Interviewer: The starting design is a 66-residue minibinder against an FmdE family protein from Hyphomicrobiales.

Target: MRRLLVLLAVIHLSLSQVRAETAQDWATLGARVHGGYGAFIPLGVKIGLDAREKLKAGPRELSVLYFDNPKAPCACFADGIAIATVASPGQRSLVMASEQAPDMAAAVIVIRPRKGGPGLKYTIPMASLPRLAEINKRVQDPVVRHDAVMKMDGLFAVTAAD

Starting design: MTLEDVAILLELLLQRLQRYYSPEEADRRIAAAIEEALKENPEFAGKKPDLEERIKDFRDNGKVDH

In silico complex, binder last:
């Protein structure tokens, strides 16, 4: 009985270590990496989490190729994608492409399993940027910004890569 | 896209330009971007002074998080 109770307690503690990140967890990580948590960062988190779900991938299992548009305010979506996927320049799993996104896109992001197989292409249209800027004007609390972005639809398109 | 959306996009772009360029070069580049935006959105061709005023006000007083 005592060994069974200890075993059940260890299983319970192990399960409690595996929890989804909260909005506060993302805001804390994003601010540490990016220096702030404007609405562009949680959109990057949303994309990274969507890619993990669709590709059935855990942390460090994806590669990210980011196509910037110099007319966009920044490549800030990359930092949100990085924290969601645990992709990084140091692991050579997050790369800023030399090619630019098309004029109509604020960014294009290609995400692939590192082990190989089909990938996904995310397109953030320029038209999404005013919607994100409006959140930043209306909401100063980073947790509320994160939750607002996670609830929004139509901020990006997803297609098969290649 | 509304005129307000176009103005917001130009304000966001100016913020990026100010990070990487001198004030004079950023002003040249934003002026070119206003002209391009009017070309791409010809329904707003008469609104150039409105956009220029928005950009001037933003340069002096505005900031947008990202």
């Amino acid at each position: 009985m005592r060994r069974l109770l200890v075993l059940l307690a260890v299983i319970h503690l192990s399960l409690s270590q595996v929890r989804a990140e909260t909005a506060q967890d993302w805001a804390t990580l994003g601010a540490r990496v990016h220096g702030g948590y404007g609405a562009f960062i949680p959109l990057g988190v949303k994309i990274g989490l969507d890619a993990r779900e669709k590709l059935k991938a855990g942390p460090r299992e994806l590669s990210v190729l980011y196509f910037d548009n110099p007319k966009a305010p920044c490549a800030c979506f990359a930092d949100g994608i990085a924290i969601a996927t645990v992709a990084s320049p140091g692991q050579r799993s997050l790369v800023m492409a030399s090619e630019q996104a098309p004029d109509m896109a604020a960014a294009v992001i290609v995400i692939r399993p590192r082990k190989g197989g089909p990938g996904l292409k995310y397109t953030i249209p320029m038209a999404s940027l005013p919607r994100l800027a409006e959140i930043n004007k209306r909401v100063q609390d980073p947790v509320v910004r994160h939750d607002a972005v996670m609830k929004m639809d139509g901020l990006f398109a997803v297609t098969a890569a290649d | 896209m509304t005129l307000e959306d176009v103005a917001i996009l130009l304000e966001l772009l100016l913020q990026r330009l100010q990070r990487y360029y001198s004030p004079e070069e950023a002003d040249r580049r934003i002026a070119a971007a206003i002209e391009e935006a009017l070309k791409e959105n010809p329904e707003f061709a008469g609104k150039k002074p409105d956009l220029e005023e928005r950009i001037k006000d933003f340069r002096d007083n505005g900031k947008v998080d990202h």

How does it sit?

Designer: Every structure and outcome here is a prediction, with no assay behind it. The binder's first helix lies across the target's L129 and P130 and its loop from N69 to P73. The binder's E36 forms a salt bridge with target K71, while its tail reaches target F40, C74, C76, N136 and R145.

Interviewer: Take I8V with R16K. Binder I8 packs on target P130. Binder R16 pairs with D68, hydrogen-bonds to the N69 and A72 backbone, and lies against P70 and P73.

Designer: That is a large predicted loss, with no reliable pose. Lysine keeps the charge but probably cannot reproduce arginine's spread of hydrogen bonds. The smaller valine may also contribute.

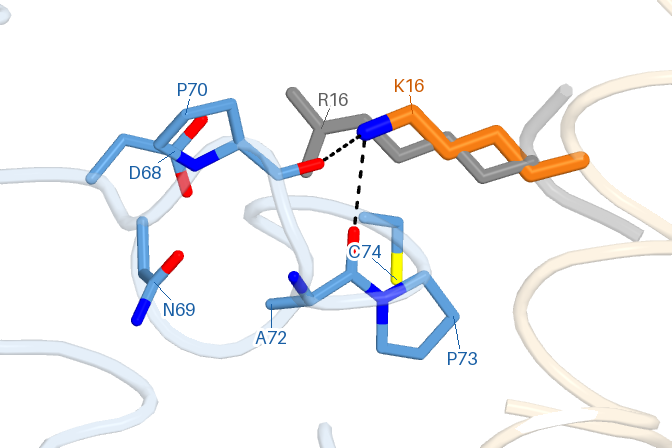
R16K near target D68, N69, A72 and P73, with the old side chain gray, the new one orange and target residues blue. Each close-up shows one of several predicted models, with close polar atoms joined by dashes; some don't hold up in repeat predictions, and the text doesn't count them.

Interviewer: What about L12F and L13H? These leucines rest on target P73 and K71, respectively.

Designer: The pair is computed to be unfavorable, and the binder's placement becomes uncertain. A rigid ring may fit poorly beside P73, but the two effects cannot be separated.

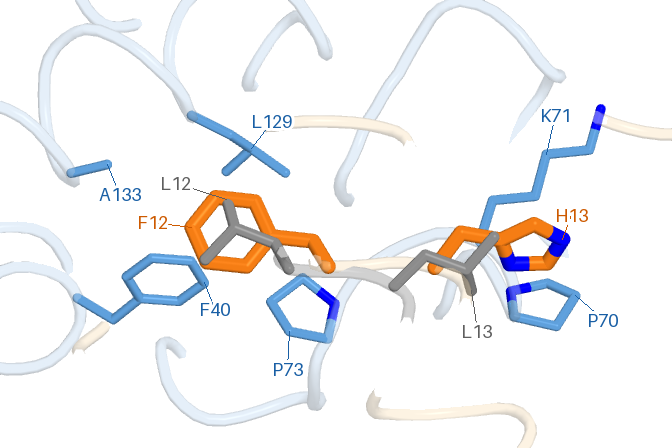
L12F and L13H near target K71, P73 and L129.

Interviewer: And L12F with I8T, changing the residues on target P73 and P130?

Designer: A large predicted loss, without a dependable pose. Threonine puts a hydroxyl where isoleucine offered only hydrocarbon to the proline, which may add to any crowding from phenylalanine.

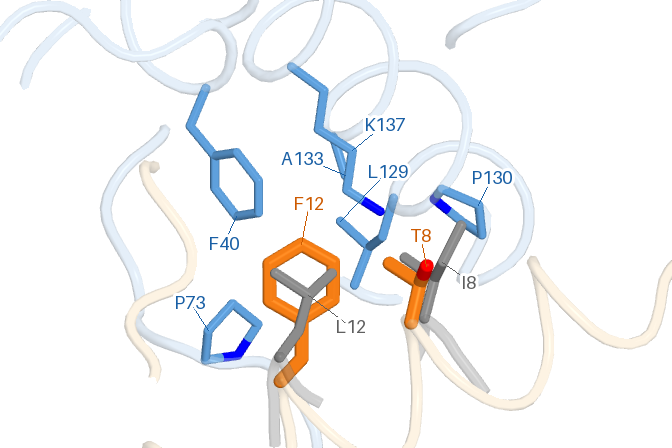
L12F and I8T near target P73, L129 and P130.

Interviewer: Suppose L12F, at target P73, comes with D65E. Binder D65 touches target N136, hydrogen-bonds to it through the backbone, and forms a salt bridge with R145.

Designer: This mutant is computed to be unfavorable, and its position is unresolved. Glutamate keeps the charge, so I suspect L12F, common to three losses, though it never appears alone.

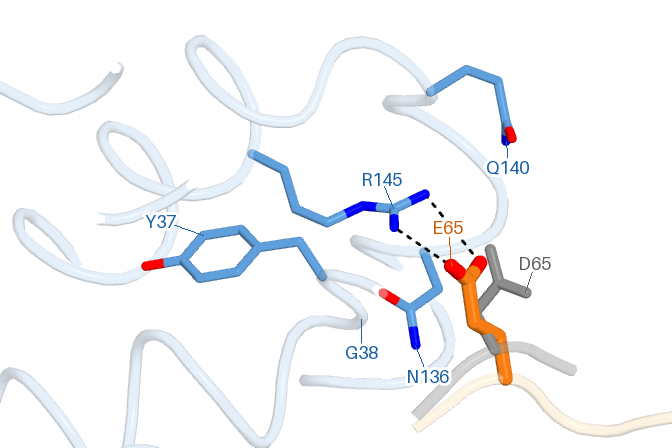
D65E near target G38, N136 and R145.

Interviewer: How about L9T and R19Q? Binder L9 sits on target L129 and P130, while R19 only grazes P73.

Designer: The predicted loss is large, and no clear pose emerges. Threonine is shorter, more polar and less suited to a helix than leucine, so it plausibly weakens that hydrophobic patch. R19Q could matter too.

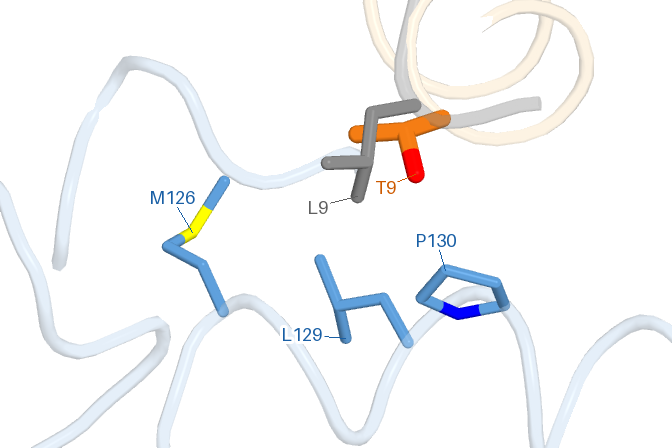
L9T near target M126, L129 and P130.

Interviewer: What of D5E with R16E? Binder D5 rests on target P130, and R16 holds D68 and the adjoining loop.

Designer: They are computed to be strongly unfavorable, with no trustworthy placement. Glutamate at 16 would face a like charge in D68 and cannot donate arginine's hydrogen bonds, making it the likelier cause.

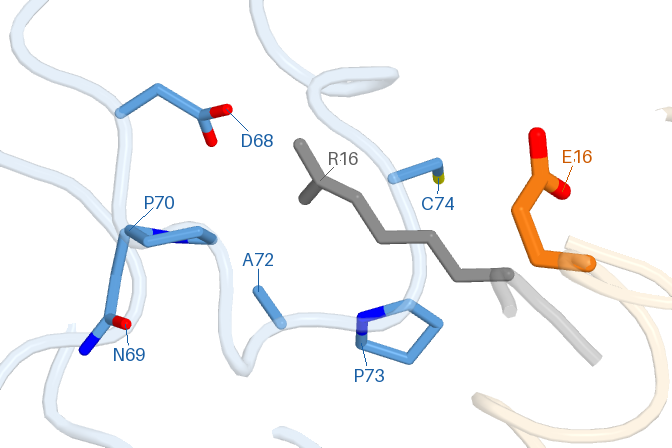
R16E near target D68, N69 and A72.

Interviewer: And D5Y with L9M, where both old residues touch target P130 and L9 also touches L129?

Designer: That gives a large predicted loss and leaves the pose in doubt. Both new side chains can pack against hydrophobic surfaces, so shape may matter here beyond greasiness.

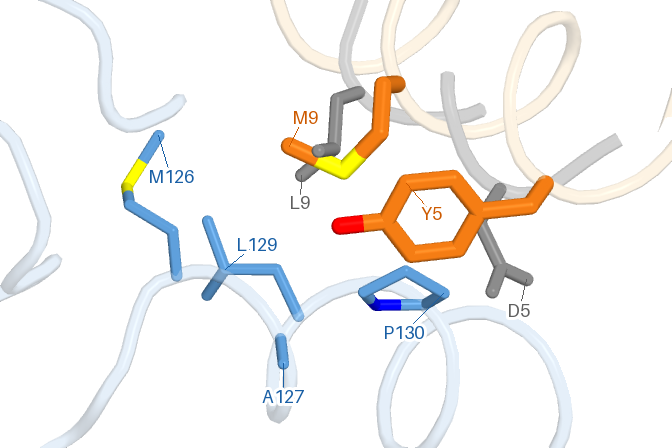
L9M and D5Y near target M126, L129 and P130.

Interviewer: R16L with D65Y replaces the partners of target D68 and R145. What happens?

Designer: It is computed to be very unfavorable, and the binder finds no settled position. Neither replacement is charged, so presumably both salt bridges go.

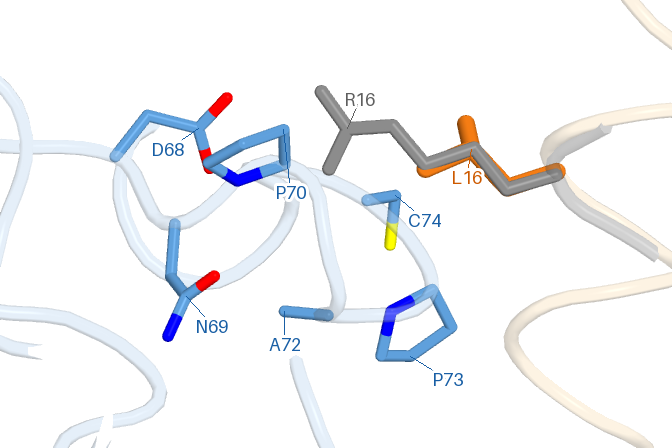
R16L, laid onto the earlier design's pose, near target D68, N69 and P73.

Interviewer: What about L12G and D65A, at the contacts with target P73 and with N136 and R145?

Designer: A predicted loss, with uncertain geometry. Glycine offers P73 no side chain and tends to loosen helices, while alanine cannot pair with R145. Either could account for it.

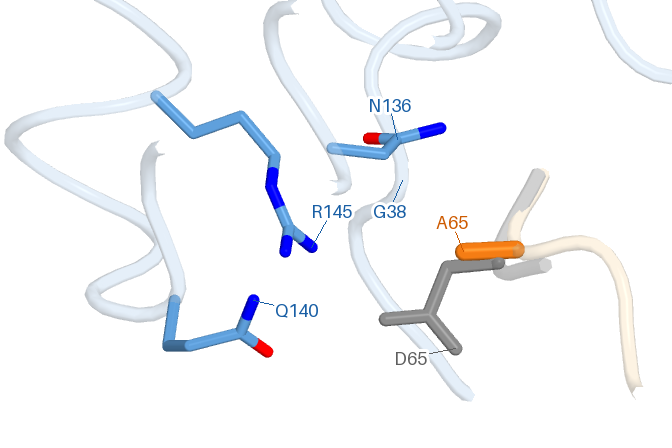
D65A near target G38, N136 and R145.

Interviewer: Consider L13Q and D65R. Binder L13 lies on target K71, and D65 pairs with R145.

Designer: The prediction is a large loss, without a credible pose. Arginine at 65 would bring positive charge toward R145, probably turning attraction into repulsion. Glutamine's share is unknown.

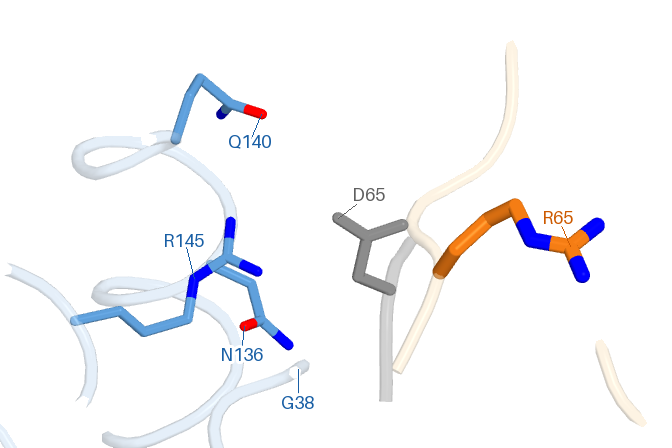
D65R near target N136 and R145.

Interviewer: And L13H with H66V? Binder L13 touches target K71, and H66 packs against F40, C74 and C76.

Designer: This is computed to be favorable and becomes the best design so far. H13 still touches K71. V66 keeps the old contacts, adds P73 and makes a backbone-to-backbone hydrogen bond with F40, while binder L12 gains target L129. A compact hydrophobic side chain may let the tail seat more closely, although neither mutation is isolated.

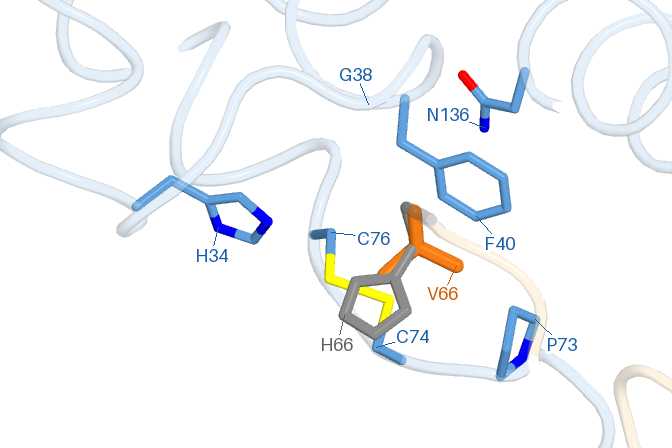
H66V near target F40, P73, C74 and C76.

Interviewer: Building on that, what about R16Y and D65R? Binder R16 pairs with target D68 and now hydrogen-bonds to the N69, P70 and A72 backbone. D65 still pairs with R145.

Designer: A large predicted loss, with no convincing placement. Tyrosine lacks arginine's charge and multiple donors, and position 65 again sets like charges together, so both sites probably suffer.

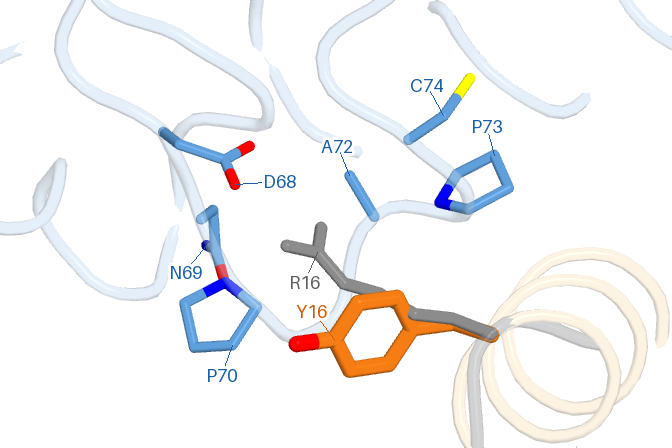
R16Y, laid onto the earlier design's pose, near target D68, N69, P70 and A72.

Interviewer: How do D65G and V66S fare? The old pair holds target N136 and R145, and the patch of F40, P73, C74 and C76.

Designer: They are computed to be strongly unfavorable. Neither new residue keeps a steady contact with the target. With less charge, less hydrophobic surface and more flexibility, the tail seems to let go.

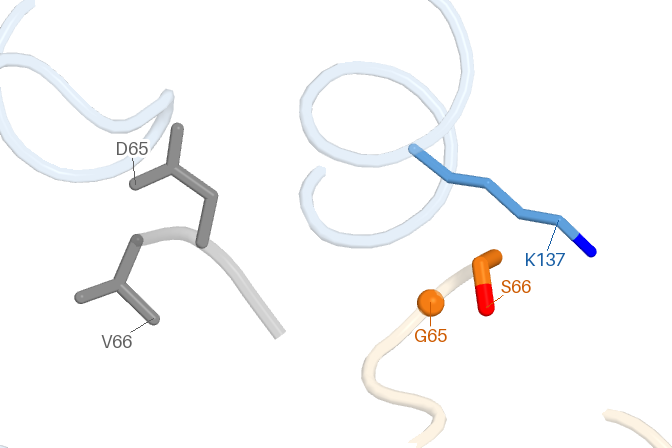
V66S and D65G, with the old binder laid onto the new pose and target K137 drawn.

Interviewer: What if R16L and D65L put leucines at the contacts with target D68 and R145?

Designer: The predicted loss is large, and the pose is unreliable. Hydrocarbon apparently cannot substitute for charge pairing at these sites.

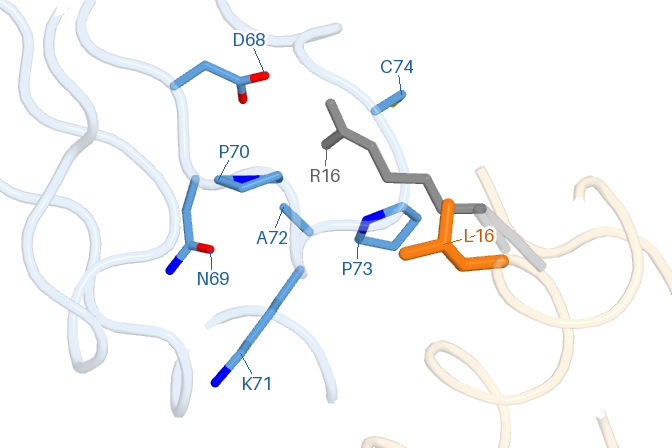
R16L near target D68, N69, K71 and P73.

Interviewer: And H13N with V66I? Binder H13 rests on target K71, and V66 sits in the F40 patch, bonded to its backbone.

Designer: That mutant is computed to be very unfavorable. N13 hardly reaches K71. I66 keeps the packing, but its backbone hydrogen bond moves to target H34. Binder R16 loses its bonds to D68, N69 and A72 and leans on K71. Binder E11 gains a salt bridge with target K137, and V64 packs on A133. The binder seems to shift, and these additions apparently do not repay what R16 loses.

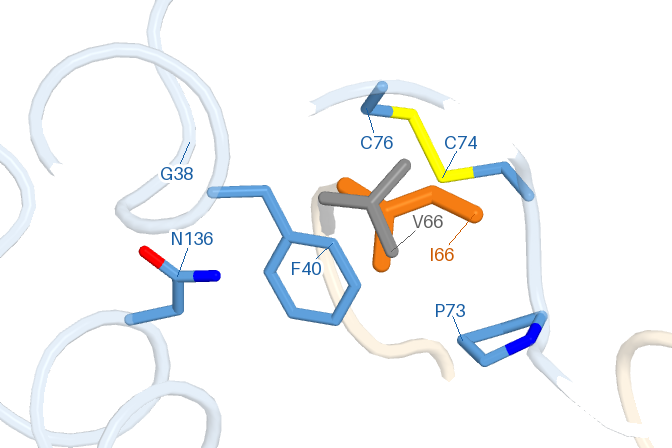
V66I near target F40, P73, C74 and C76.

Interviewer: What about M1W and D65E? Binder M1 has no lasting target contact, and D65 holds N136 and R145.

Designer: A large predicted loss. W1 packs on target M126 and A127, while E65 keeps the N136 and R145 contacts and adds G38. Those contacts don't explain the result.

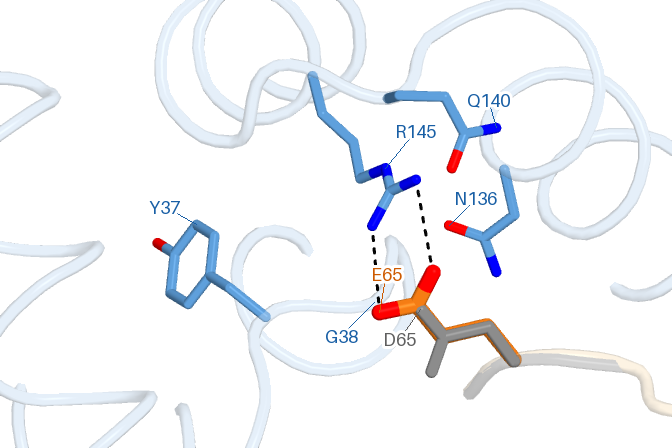
D65E near target G38, N136 and R145.

Interviewer: And V64R with D65E? Binder V64 only brushes target A133, and D65 again starts at N136 and R145.

Designer: This is a large predicted gain, and it becomes the best design so far. R64 still only brushes A133. E65 keeps the backbone hydrogen bond to N136 and the salt bridge with R145, and packs on G38 instead of N136. So small a contact change doesn't explain the gain. D65E also appears in two losing mutants, so the credit belongs to this combination.

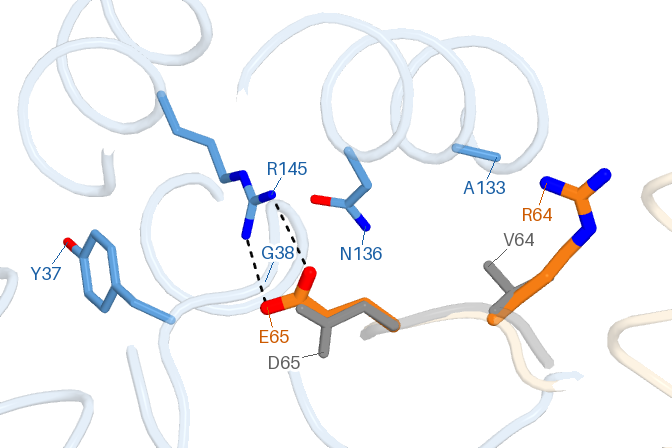
D65E and V64R near target G38, A133, N136 and R145.

Interviewer: Which design is best overall?

Designer: That one, carrying L13H, V64R, D65E and H66V. It is a large predicted gain over the start, with a confidently modelled interface.

Final design: MTLEDVAILLELHLQRLQRYYSPEEADRRIAAAIEEALKENPEFAGKKPDLEERIKDFRDNGKREV

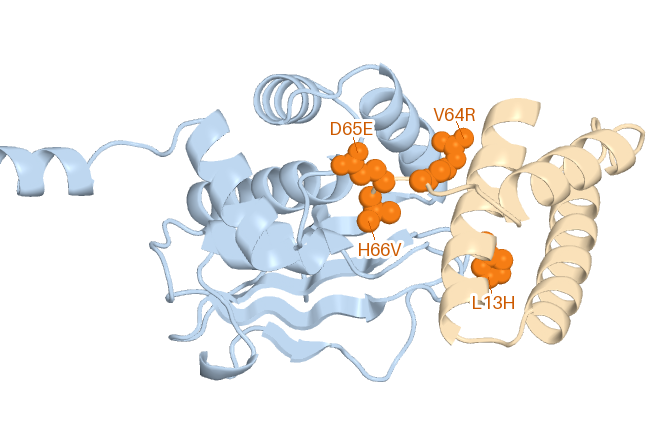
The final complex, with the target pale blue, the binder pale orange and the side chains that differ from the start as orange spheres.

Interviewer: What does this target want from a binder?

Designer: The predictions favor arginine at binder position 16, pairing with target D68 and hydrogen-bonding to the neighboring loop's backbone. Every mutant replacing it is a large predicted loss, even with lysine. Along that helix, they favor keeping D5, I8, L9 and L12 against target P130, L129 and P73, with H13 and the second helix's E36 at K71.

In the tail, they favor an acid at 65 for target R145 and valine at 66 for F40, P73, C74 and C76. The best predicted version combines R64 with E65.

They disfavor removing or reversing the charges at 16 and 65, polar residues at 8 and 9, phenylalanine or glycine at 12, and tryptophan at 1. Serine and isoleucine at 66 also appear only in predicted losses. Since every mutation comes paired with another, these single-position preferences remain inferences.